# Mutational analysis of a nanobody designed against Rpo11

The surface covered by this nanobody is a stretch of β-sheet with an adjoining helix and loops, where hydrophobic side chains lie among acidic and basic ones. It belongs to DNA-directed RNA polymerase subunit Rpo11 from an unclassified Candidatus Micrarchaeota.

Target sequence: MSGETKVLKQEKNYLELEFVGGDPAVLSVVRDYAVADKDVEFAGCTLEHPQLSHPKLILRSEKKDVSKIVADAVKKASKTFDSIRSGIRK

Starting nanobody (VHH, 121 residues): EVQLVESGGGVVQPGGSLRLSCAASGFIFGNGTSYWYRQAAGIERELIARIRIMGHTDYVDSVKGRFTISRDNSENTMYLQMNSLRAEDTGLYYCAKPHFGSGYRPFEEIWGQGTLVTVSS

Folding the sequences together gives this model.
Amino acid sequence: MSGETKVLKQEKNYLELEFVGGDPAVLSVVRDYAVADKDVEFAGCTLEHPQLSHPKLILRSEKKDVSKIVADAVKKASKTFDSIRSGIRK
Amino acid sequence: EVQLVESGGGVVQPGGSLRLSCAASGFIFGNGTSYWYRQAAGIERELIARIRIMGHTDYVDSVKGRFTISRDNSENTMYLQMNSLRAEDTGLYYCAKPHFGSGYRPFEEIWGQGTLVTVSS
Repeated sequence: MSGETKVLKQEKNYLELEFVGGDPAVLSVVRDYAVADKDVEFAGCTLEHPQLSHPKLILRSEKKDVSKIVADAVKKASKTFDSIRSGIRK
Repeated sequence: EVQLVESGGGVVQPGGSLRLSCAASGFIFGNGTSYWYRQAAGIERELIARIRIMGHTDYVDSVKGRFTISRDNSENTMYLQMNSLRAEDTGLYYCAKPHFGSGYRPFEEIWGQGTLVTVSS
């Protein structure tokens, strides 16, 4: 399975990436956790064409390093998936 | 095409109220912070209010307590309720929002054309 993050543009306060071969829902979850940070000025997750394009995540922050915002959001998303898995075991 | 259109400006006496609307087409309000600015003659455009993605609001001191920014995502419209208007509130009122264009275009701020508010007797 080929899946990778392709960073199209990254500055301290701006991140634009594609999730090549990945599920768009994963980026949507990450976006949803990221917007909880009040410093996030814009957050978009798009898929223009399912066969011709890749899912994209776009973030702009006011002051914080967007890489830290995304890392924190990914950590929270991972915990949510772990919680679901733990519930099934019972 | 993406567009912001302000409406609701007019002439009002001191102490009066107006409600400005900012309608978006071609994009949505809910994925970015949205802003109201105003510009009086001879002065640089100034930010007066903003509403963040999760709904938190901020105001400059000169309008705090008198103006209320709000957003209706189902109508794709942002509002500015202006109460207790004063002569110094006279100016051209703009809404603005960051937007990401299609095809990997850079971010740009989308601005409306402005709606004129005149507070005079």

All structures and outcomes described here are computed, not measured. Residues are numbered sequentially along each chain rather than by an antibody scheme. Each variant is made from, and compared with, the working design, meaning the best design up to that point.

## N31V/F100Y

Following N31V/F100Y, the nanobody is predicted to bind more tightly than the starting design, which cannot be reliably placed on the target. In CDR1, Val31 forms a backbone hydrogen bond with target Ala43. In CDR3, Tyr100 lies against target Glu16, Phe42 and Ile58 and hydrogen-bonds to Glu16 and Lys56. Tyrosine plausibly suits this hydrophobic patch with its charged rim, although either mutation could be responsible. Both are carried forward.

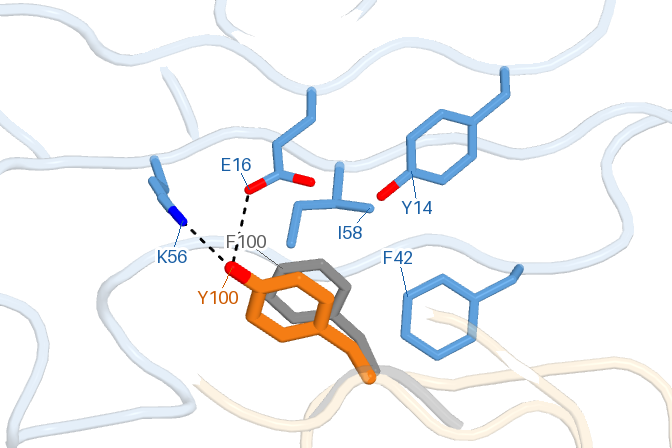
F100Y, with the old side chain in gray, the new one in orange, and target Tyr14, Glu16, Phe42, Lys56 and Ile58 in blue. The close-ups each come from a single predicted structure, whose polar contacts are dashed; the discussion ignores those that don't recur across predictions.

## F27L/T33V/Y35N/R52L

The F27L/T33V/Y35N/R52L variant seems, by prediction, to bind far less strongly than the working design, and its position is uncertain. Binder Arg52 in CDR2 normally hydrogen-bonds to the backbone of target Lys38 and forms a salt bridge with Glu62. A leucine side chain can do neither, which may contribute alongside the three CDR1 changes.

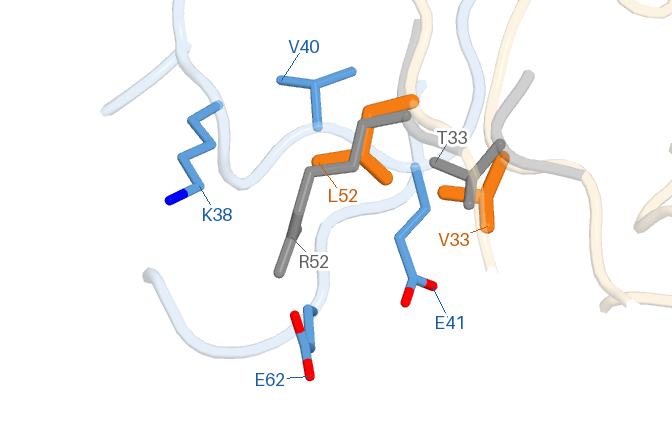
R52L and T33V overlaid on the working design's pose, near target Lys38, Glu41 and Glu62.

## F29L/V31D/I53V/P106K

Relative to the working design, F29L/V31D/I53V/P106K makes the predicted interaction far weaker, with no dependable binding mode. Beforehand, binder Phe29 rests against target Phe42, Gly44, Cys45, Glu48 and Ile58, while binder Ile53 meets target Val35, Val40 and Phe42. Shrinking both side chains may remove too much hydrophobic contact, though two new charges arrive as well.

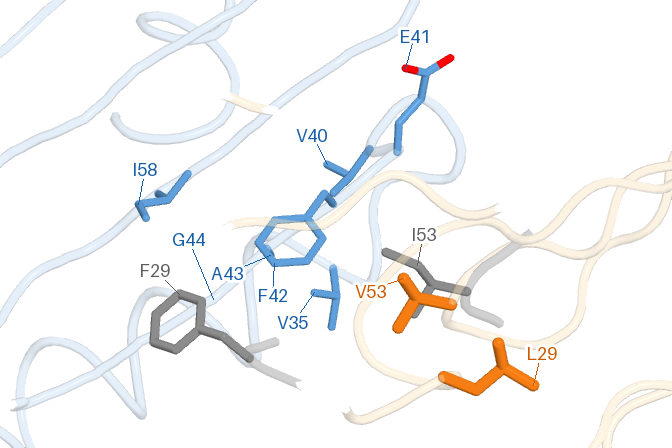
I53V and F29L with target Val35, Val40, Phe42, Gly44 and Ile58.

## G32I/P98I

The modelled complex bearing G32I/P98I is likely far looser than that of the working design, and has no settled geometry. Binder Gly32 originally grazes target Glu41 and Phe42, and binder Pro98 sits against that same phenylalanine. Two branched side chains could crowd this spot or reshape the loops, since glycine and proline have distinctive backbone preferences.

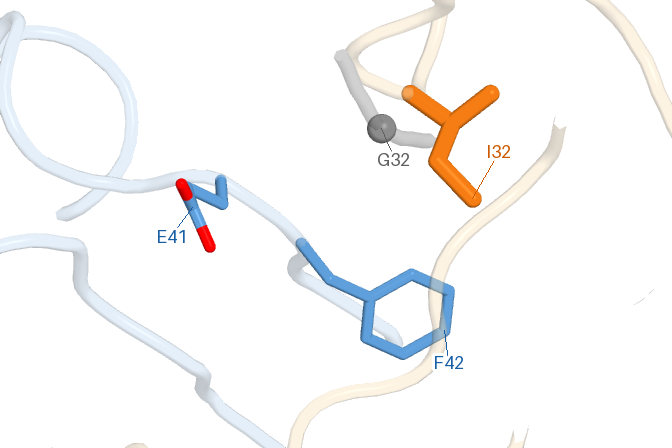
G32I overlaid on the working design's pose, beside target Glu41 and Phe42.

## F29L/R52M

When introduced into the working design, F29L/R52M greatly impairs predicted binding and leaves the nanobody's placement unresolved. It removes both the aromatic ring lying on the target strand around Gly44 and the positive charge paired with target Glu62. The design may depend on either at this stage.

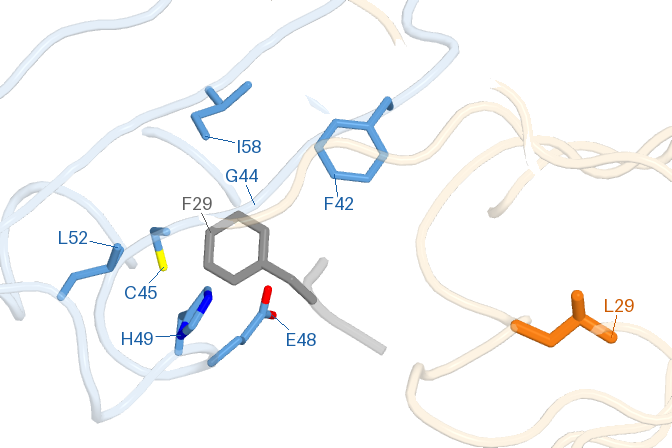
F29L overlaid on the working design's pose, near target Phe42, Gly44, Cys45 and Ile58.

## I53V/M54S/S102Y/P106K

Assessed for target binding, the I53V/M54S/S102Y/P106K variant is computed to bind more strongly than the working design. Binder Tyr102 reaches target His49, Leu52 and Lys56, whereas serine has no lasting contact. Val53 stays on target Val35 and Val40, exchanging Phe42 for Glu41. Binder position 54 shifts from target Val35 to Lys38, and position 106 remains without a regular partner.

The added aromatic contact may outweigh the apparent costs: binder Arg52 and Glu109 lose their salt bridges to target Glu62 and Arg60, respectively, and binder Arg105 approaches the similarly charged target Lys56. All four mutations are carried forward.

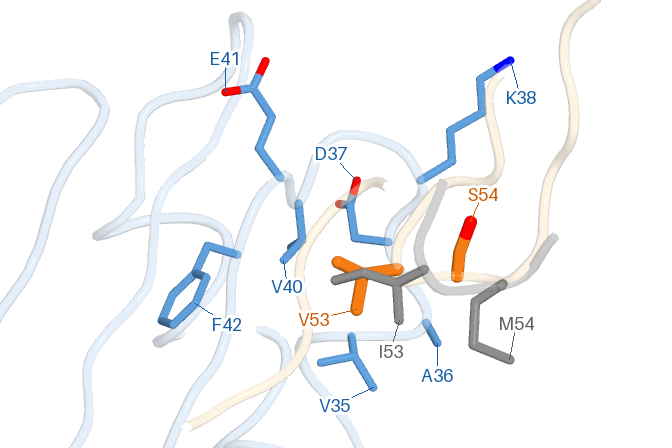
I53V and M54S with target Val35, Lys38, Val40 and Glu41.

## V31D/H56S

Following V31D/H56S, the nanobody is expected to bind less tightly than the working design. Asp31 keeps the backbone bond to target Ala43 and adds contact with Phe42, while Ser56, like histidine, touches target Lys38. Binder Gly30 and Tyr102 gain hydrogen bonds to target Arg31 and Cys45, respectively. However, binder Phe29 leaves target Gly44, Cys45 and Ile58, a loss these gains may not repay.

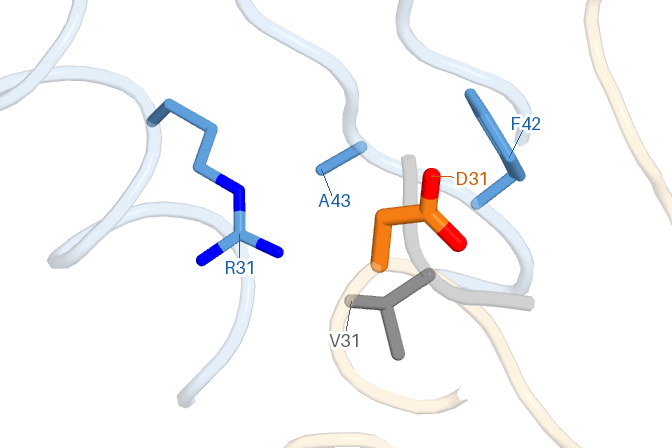
V31D with target Arg31, Phe42 and Ala43.

## Y102Q/F107E

The Y102Q/F107E variant appears in the model to bind far less strongly than the working design, without a clear orientation. Two CDR3 rings are removed: Tyr102 from target His49, Leu52 and Lys56, and Phe107 from target Tyr14, Phe42 and Arg60. Flexible polar side chains probably cover these surfaces poorly.

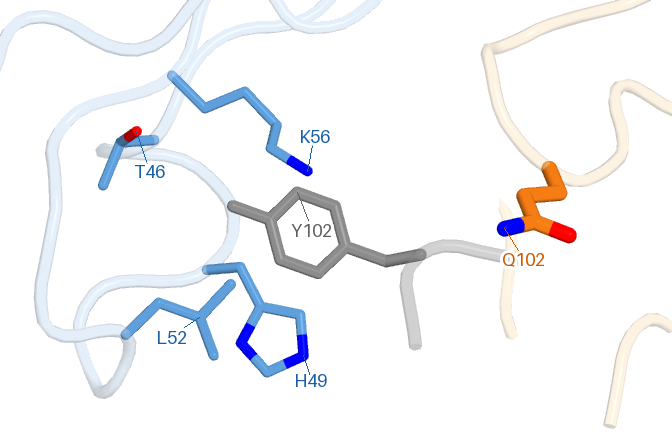
Y102Q overlaid on the working design's pose, near target Thr46, His49, Leu52 and Lys56.

## F29L/R105G

Relative to the working design, F29L/R105G makes the computed interaction far weaker, and no reliable complex emerges. Binder Phe29 still has broad contact with the target sheet, which leucine may not reproduce. Glycine at binder position 105 removes the repulsion from target Lys56, but also a salt bridge with Glu16 and contact with Leu8, and it may loosen CDR3.

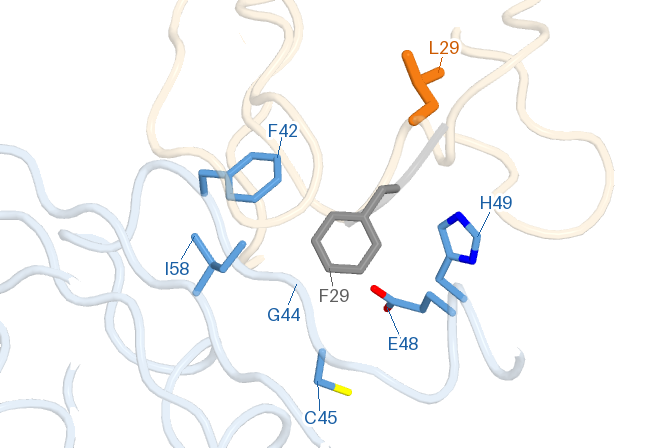
F29L overlaid on the working design's pose, near target Phe42, Cys45, His49 and Ile58.

## V31D/P98L

The predicted complex bearing V31D/P98L is likely tighter than that of the working design. Leu98 lies against target Glu41 and Arg60, whereas proline touches Phe42. Asp31 now meets target Phe42 and retains the backbone bond to Ala43. Binder Tyr100 gains a hydrogen bond to target Tyr14, and binder Tyr102 reaches target Ile58.

As with V31D/H56S, binder Phe29 leaves target Gly44, Cys45 and Ile58, suggesting that Asp31 drives this shift. The opposite outcomes could reflect a benefit from Leu98, a cost from Ser56, or both. V31D/P98L is carried forward.

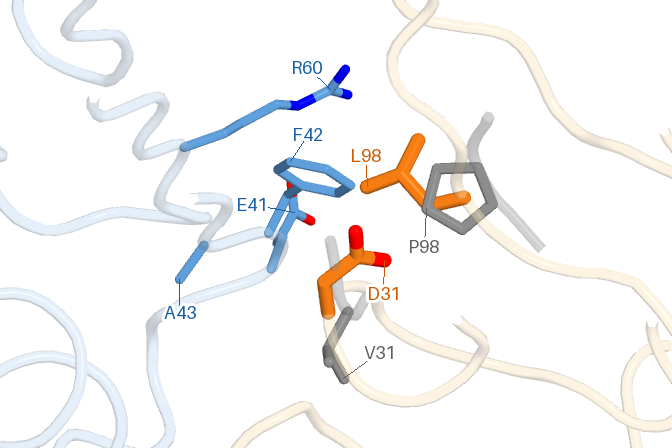
V31D and P98L with target Glu41, Phe42, Ala43 and Arg60.

## R52M/H56S/G103S/Y104L

Introducing R52M/H56S/G103S/Y104L into the working design severely impairs predicted binding and leaves the pose in doubt. Binder Arg52 and His56 both contact target Lys38, so replacing them together may release that loop. Binder Gly103 only brushes target Glu48, and binder Tyr104 has no persistent partner, but either could matter for the shape of CDR3.

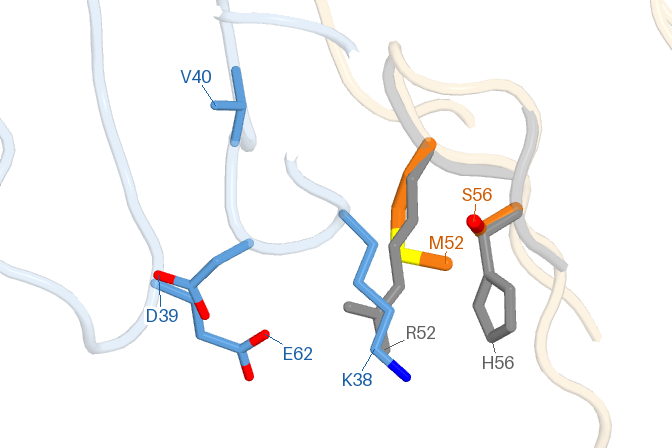
R52M and H56S overlaid on the working design's pose, near target Lys38, Asp39 and Glu62.

## F29L/T33V/R52M

The F29L/T33V/R52M variant is computed to bind the target more strongly than the working design. Met52 gives up arginine's contacts with target Lys38 and lies along Asp39 and Glu41. Val33 loses threonine's side-chain hydrogen bond to target Glu41, but keeps the backbone bond and adds packing there. Binder Ser54 gains contact with target Ala36, while binder Tyr100 loses its bond to target Tyr14.

F29L/R52M fares very badly in the earlier background. By now, however, Phe29 has no stable target contact and Arg52 has lost its salt bridge, so replacing them probably costs less; Val33 may also help. All three mutations are carried forward.

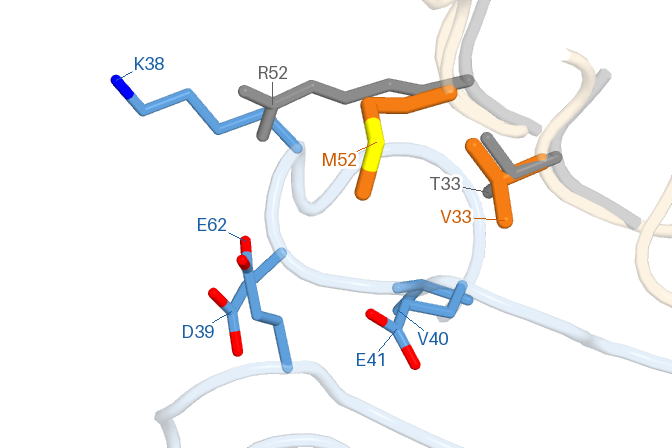
R52M and T33V with target Lys38, Asp39, Glu41 and Glu62.

## R50Y/H99Y/R105I

Following R50Y/H99Y/R105I, the nanobody is predicted to bind far less tightly than the working design and cannot be placed with confidence. Binder Arg50 and Arg105 otherwise form salt bridges with target Glu62 and Glu16, respectively. Losing both is a plausible cause, although enlarging binder His99, which only skims target Phe42, may contribute.

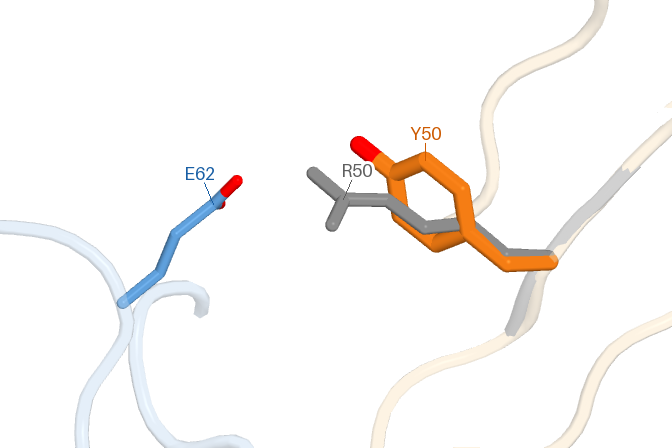
R50Y overlaid on the working design's pose, beside target Glu62.

## L98K/Y102S/R105Y

The L98K/Y102S/R105Y variant seems, as modelled, to bind far less strongly than the working design. Lys98 scarcely reaches target Glu41, where leucine rests on both Glu41 and Arg60. Ser102 loses tyrosine's contacts with target Thr46 and Ile58, and Tyr105 trades the salt bridge with target Glu16 for contact with Lys9. These losses probably add up.

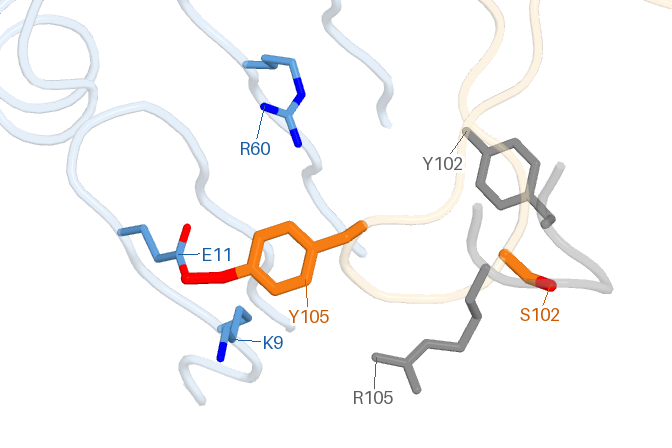
R105Y and Y102S near target Lys9, Glu11 and Arg60, with the working design overlaid on the variant's pose.

## I28N/G32K/H99Y/Y102N

Relative to the working design, I28N/G32K/H99Y/Y102N makes the predicted interaction far weaker, with no well-defined arrangement. Binder Ile28 has no steady partner, but Y102N removes the ring covering target Thr46 and Ile58. Larger residues at binder positions 32 and 99 may also crowd target Phe42.

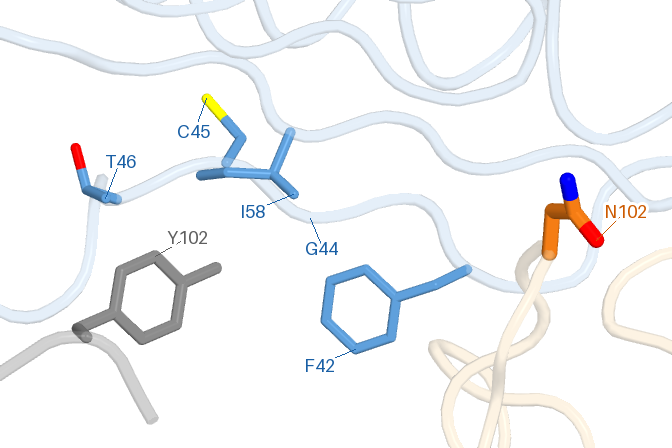
Y102N overlaid on the working design's pose, near target Phe42, Thr46 and Ile58.

## R50H/V53I/Y102V

The computed complex bearing R50H/V53I/Y102V is likely far looser than that of the working design, and the nanobody sits differently. Binder position 50 moves from target Glu62 to Leu52, position 53 from target Val35 and Val40 to Tyr14, and position 102 from target Thr46 and Ile58 to a backbone hydrogen bond with Arg31. Losing a salt bridge and an aromatic contact together may destabilize the previous orientation.

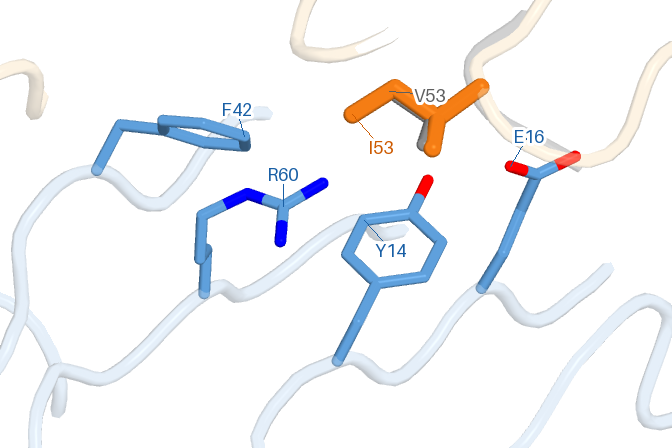
V53I near target Tyr14, Glu16, Phe42 and Arg60, with the working design overlaid on the variant's pose.

## H56Y/Y100M/F107T

When introduced into the working design, H56Y/Y100M/F107T greatly impairs modelled binding. Tyr56 preserves contact with target Lys38. Met100 touches target Tyr14, Phe42 and Ile58 but lacks tyrosine's hydrogen bond to Glu16. Thr107 hydrogen-bonds to target Arg60 in place of ring contacts with Tyr14, Phe42 and Arg60. Binder Leu98 and Tyr102 also lose packing, suggesting that the aromatic residues help seat the whole loop.

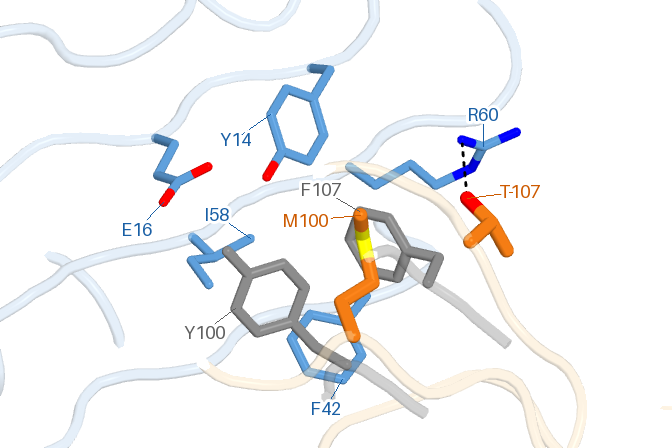
Y100M and F107T with target Tyr14, Glu16, Phe42, Ile58 and Arg60.

## S54V/H56E

Assessed for target binding, the S54V/H56E variant is predicted to bind far less strongly than the working design, and its placement is unreliable. Before mutation, binder Ser54 touches target Ala36 and binder His56 touches target Lys38. Glutamate might be expected to suit that lysine, so the contacts do not readily explain the result.

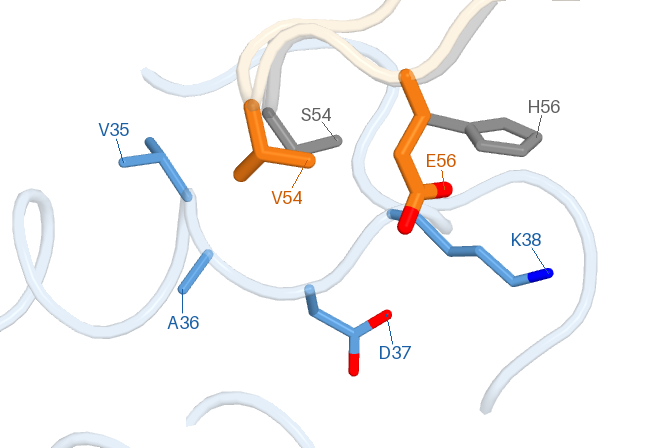
S54V and H56E overlaid on the working design's pose, near target Val35, Ala36, Asp37 and Lys38.

## Final design

The best design overall is the working design established by F29L/T33V/R52M. It differs from the start by F29L/N31D/T33V/R52M/I53V/M54S/P98L/F100Y/S102Y/P106K and is predicted to bind far more strongly, with a confidently modelled interface.

Final sequence: EVQLVESGGGVVQPGGSLRLSCAASGFILGDGVSYWYRQAAGIERELIARIMVSGHTDYVDSVKGRFTISRDNSENTMYLQMNSLRAEDTGLYYCAKLHYGYGYRKFEEIWGQGTLVTVSS

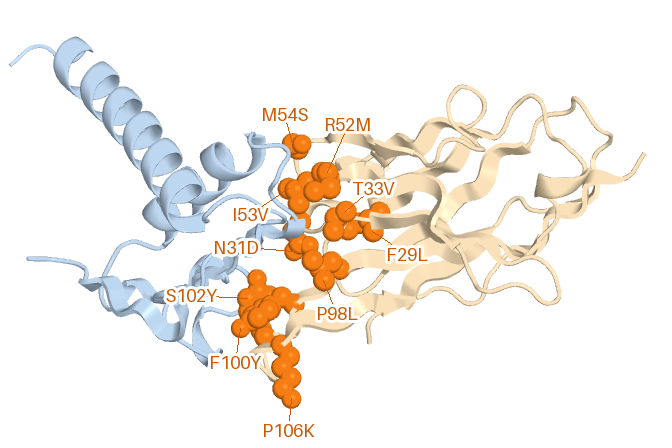
The final complex, with the target in pale blue, the binder in pale orange and side chains that differ from the start as orange spheres.

## What the target favors in a binder

The predictions favor an aromatic CDR3 spread over the target sheet. Binder Tyr100 covers target Phe42 and Ile58 while hydrogen-bonding to Glu16, binder Tyr102 covers target Thr46 and Ile58, and binder Phe107 covers target Tyr14, Phe42 and Arg60. An aliphatic leucine at binder position 98 adds contact with target Glu41 and Arg60.

In CDR1, Asp31 and Val33 pair through their backbones with target Ala43 and Glu41, and the intervening glycine appears best retained. In CDR2, the favored set is nonpolar Met52 along target Asp39 and Glu41, compact Val53 on target Val35 and Val40, small Ser54 at target Ala36, and His56 at target Lys38. Binder Arg50 and Arg105 supply positive charges for target Glu62 and Glu16.

The predictions disfavor variants that strip the contacting CDR3 rings, replace those arginines or enlarge Gly32, although this evidence comes entirely from combined mutations. Background also matters: Leu29 and Met52 appear in an improved variant only after the residues they replace have lost contacts with the target.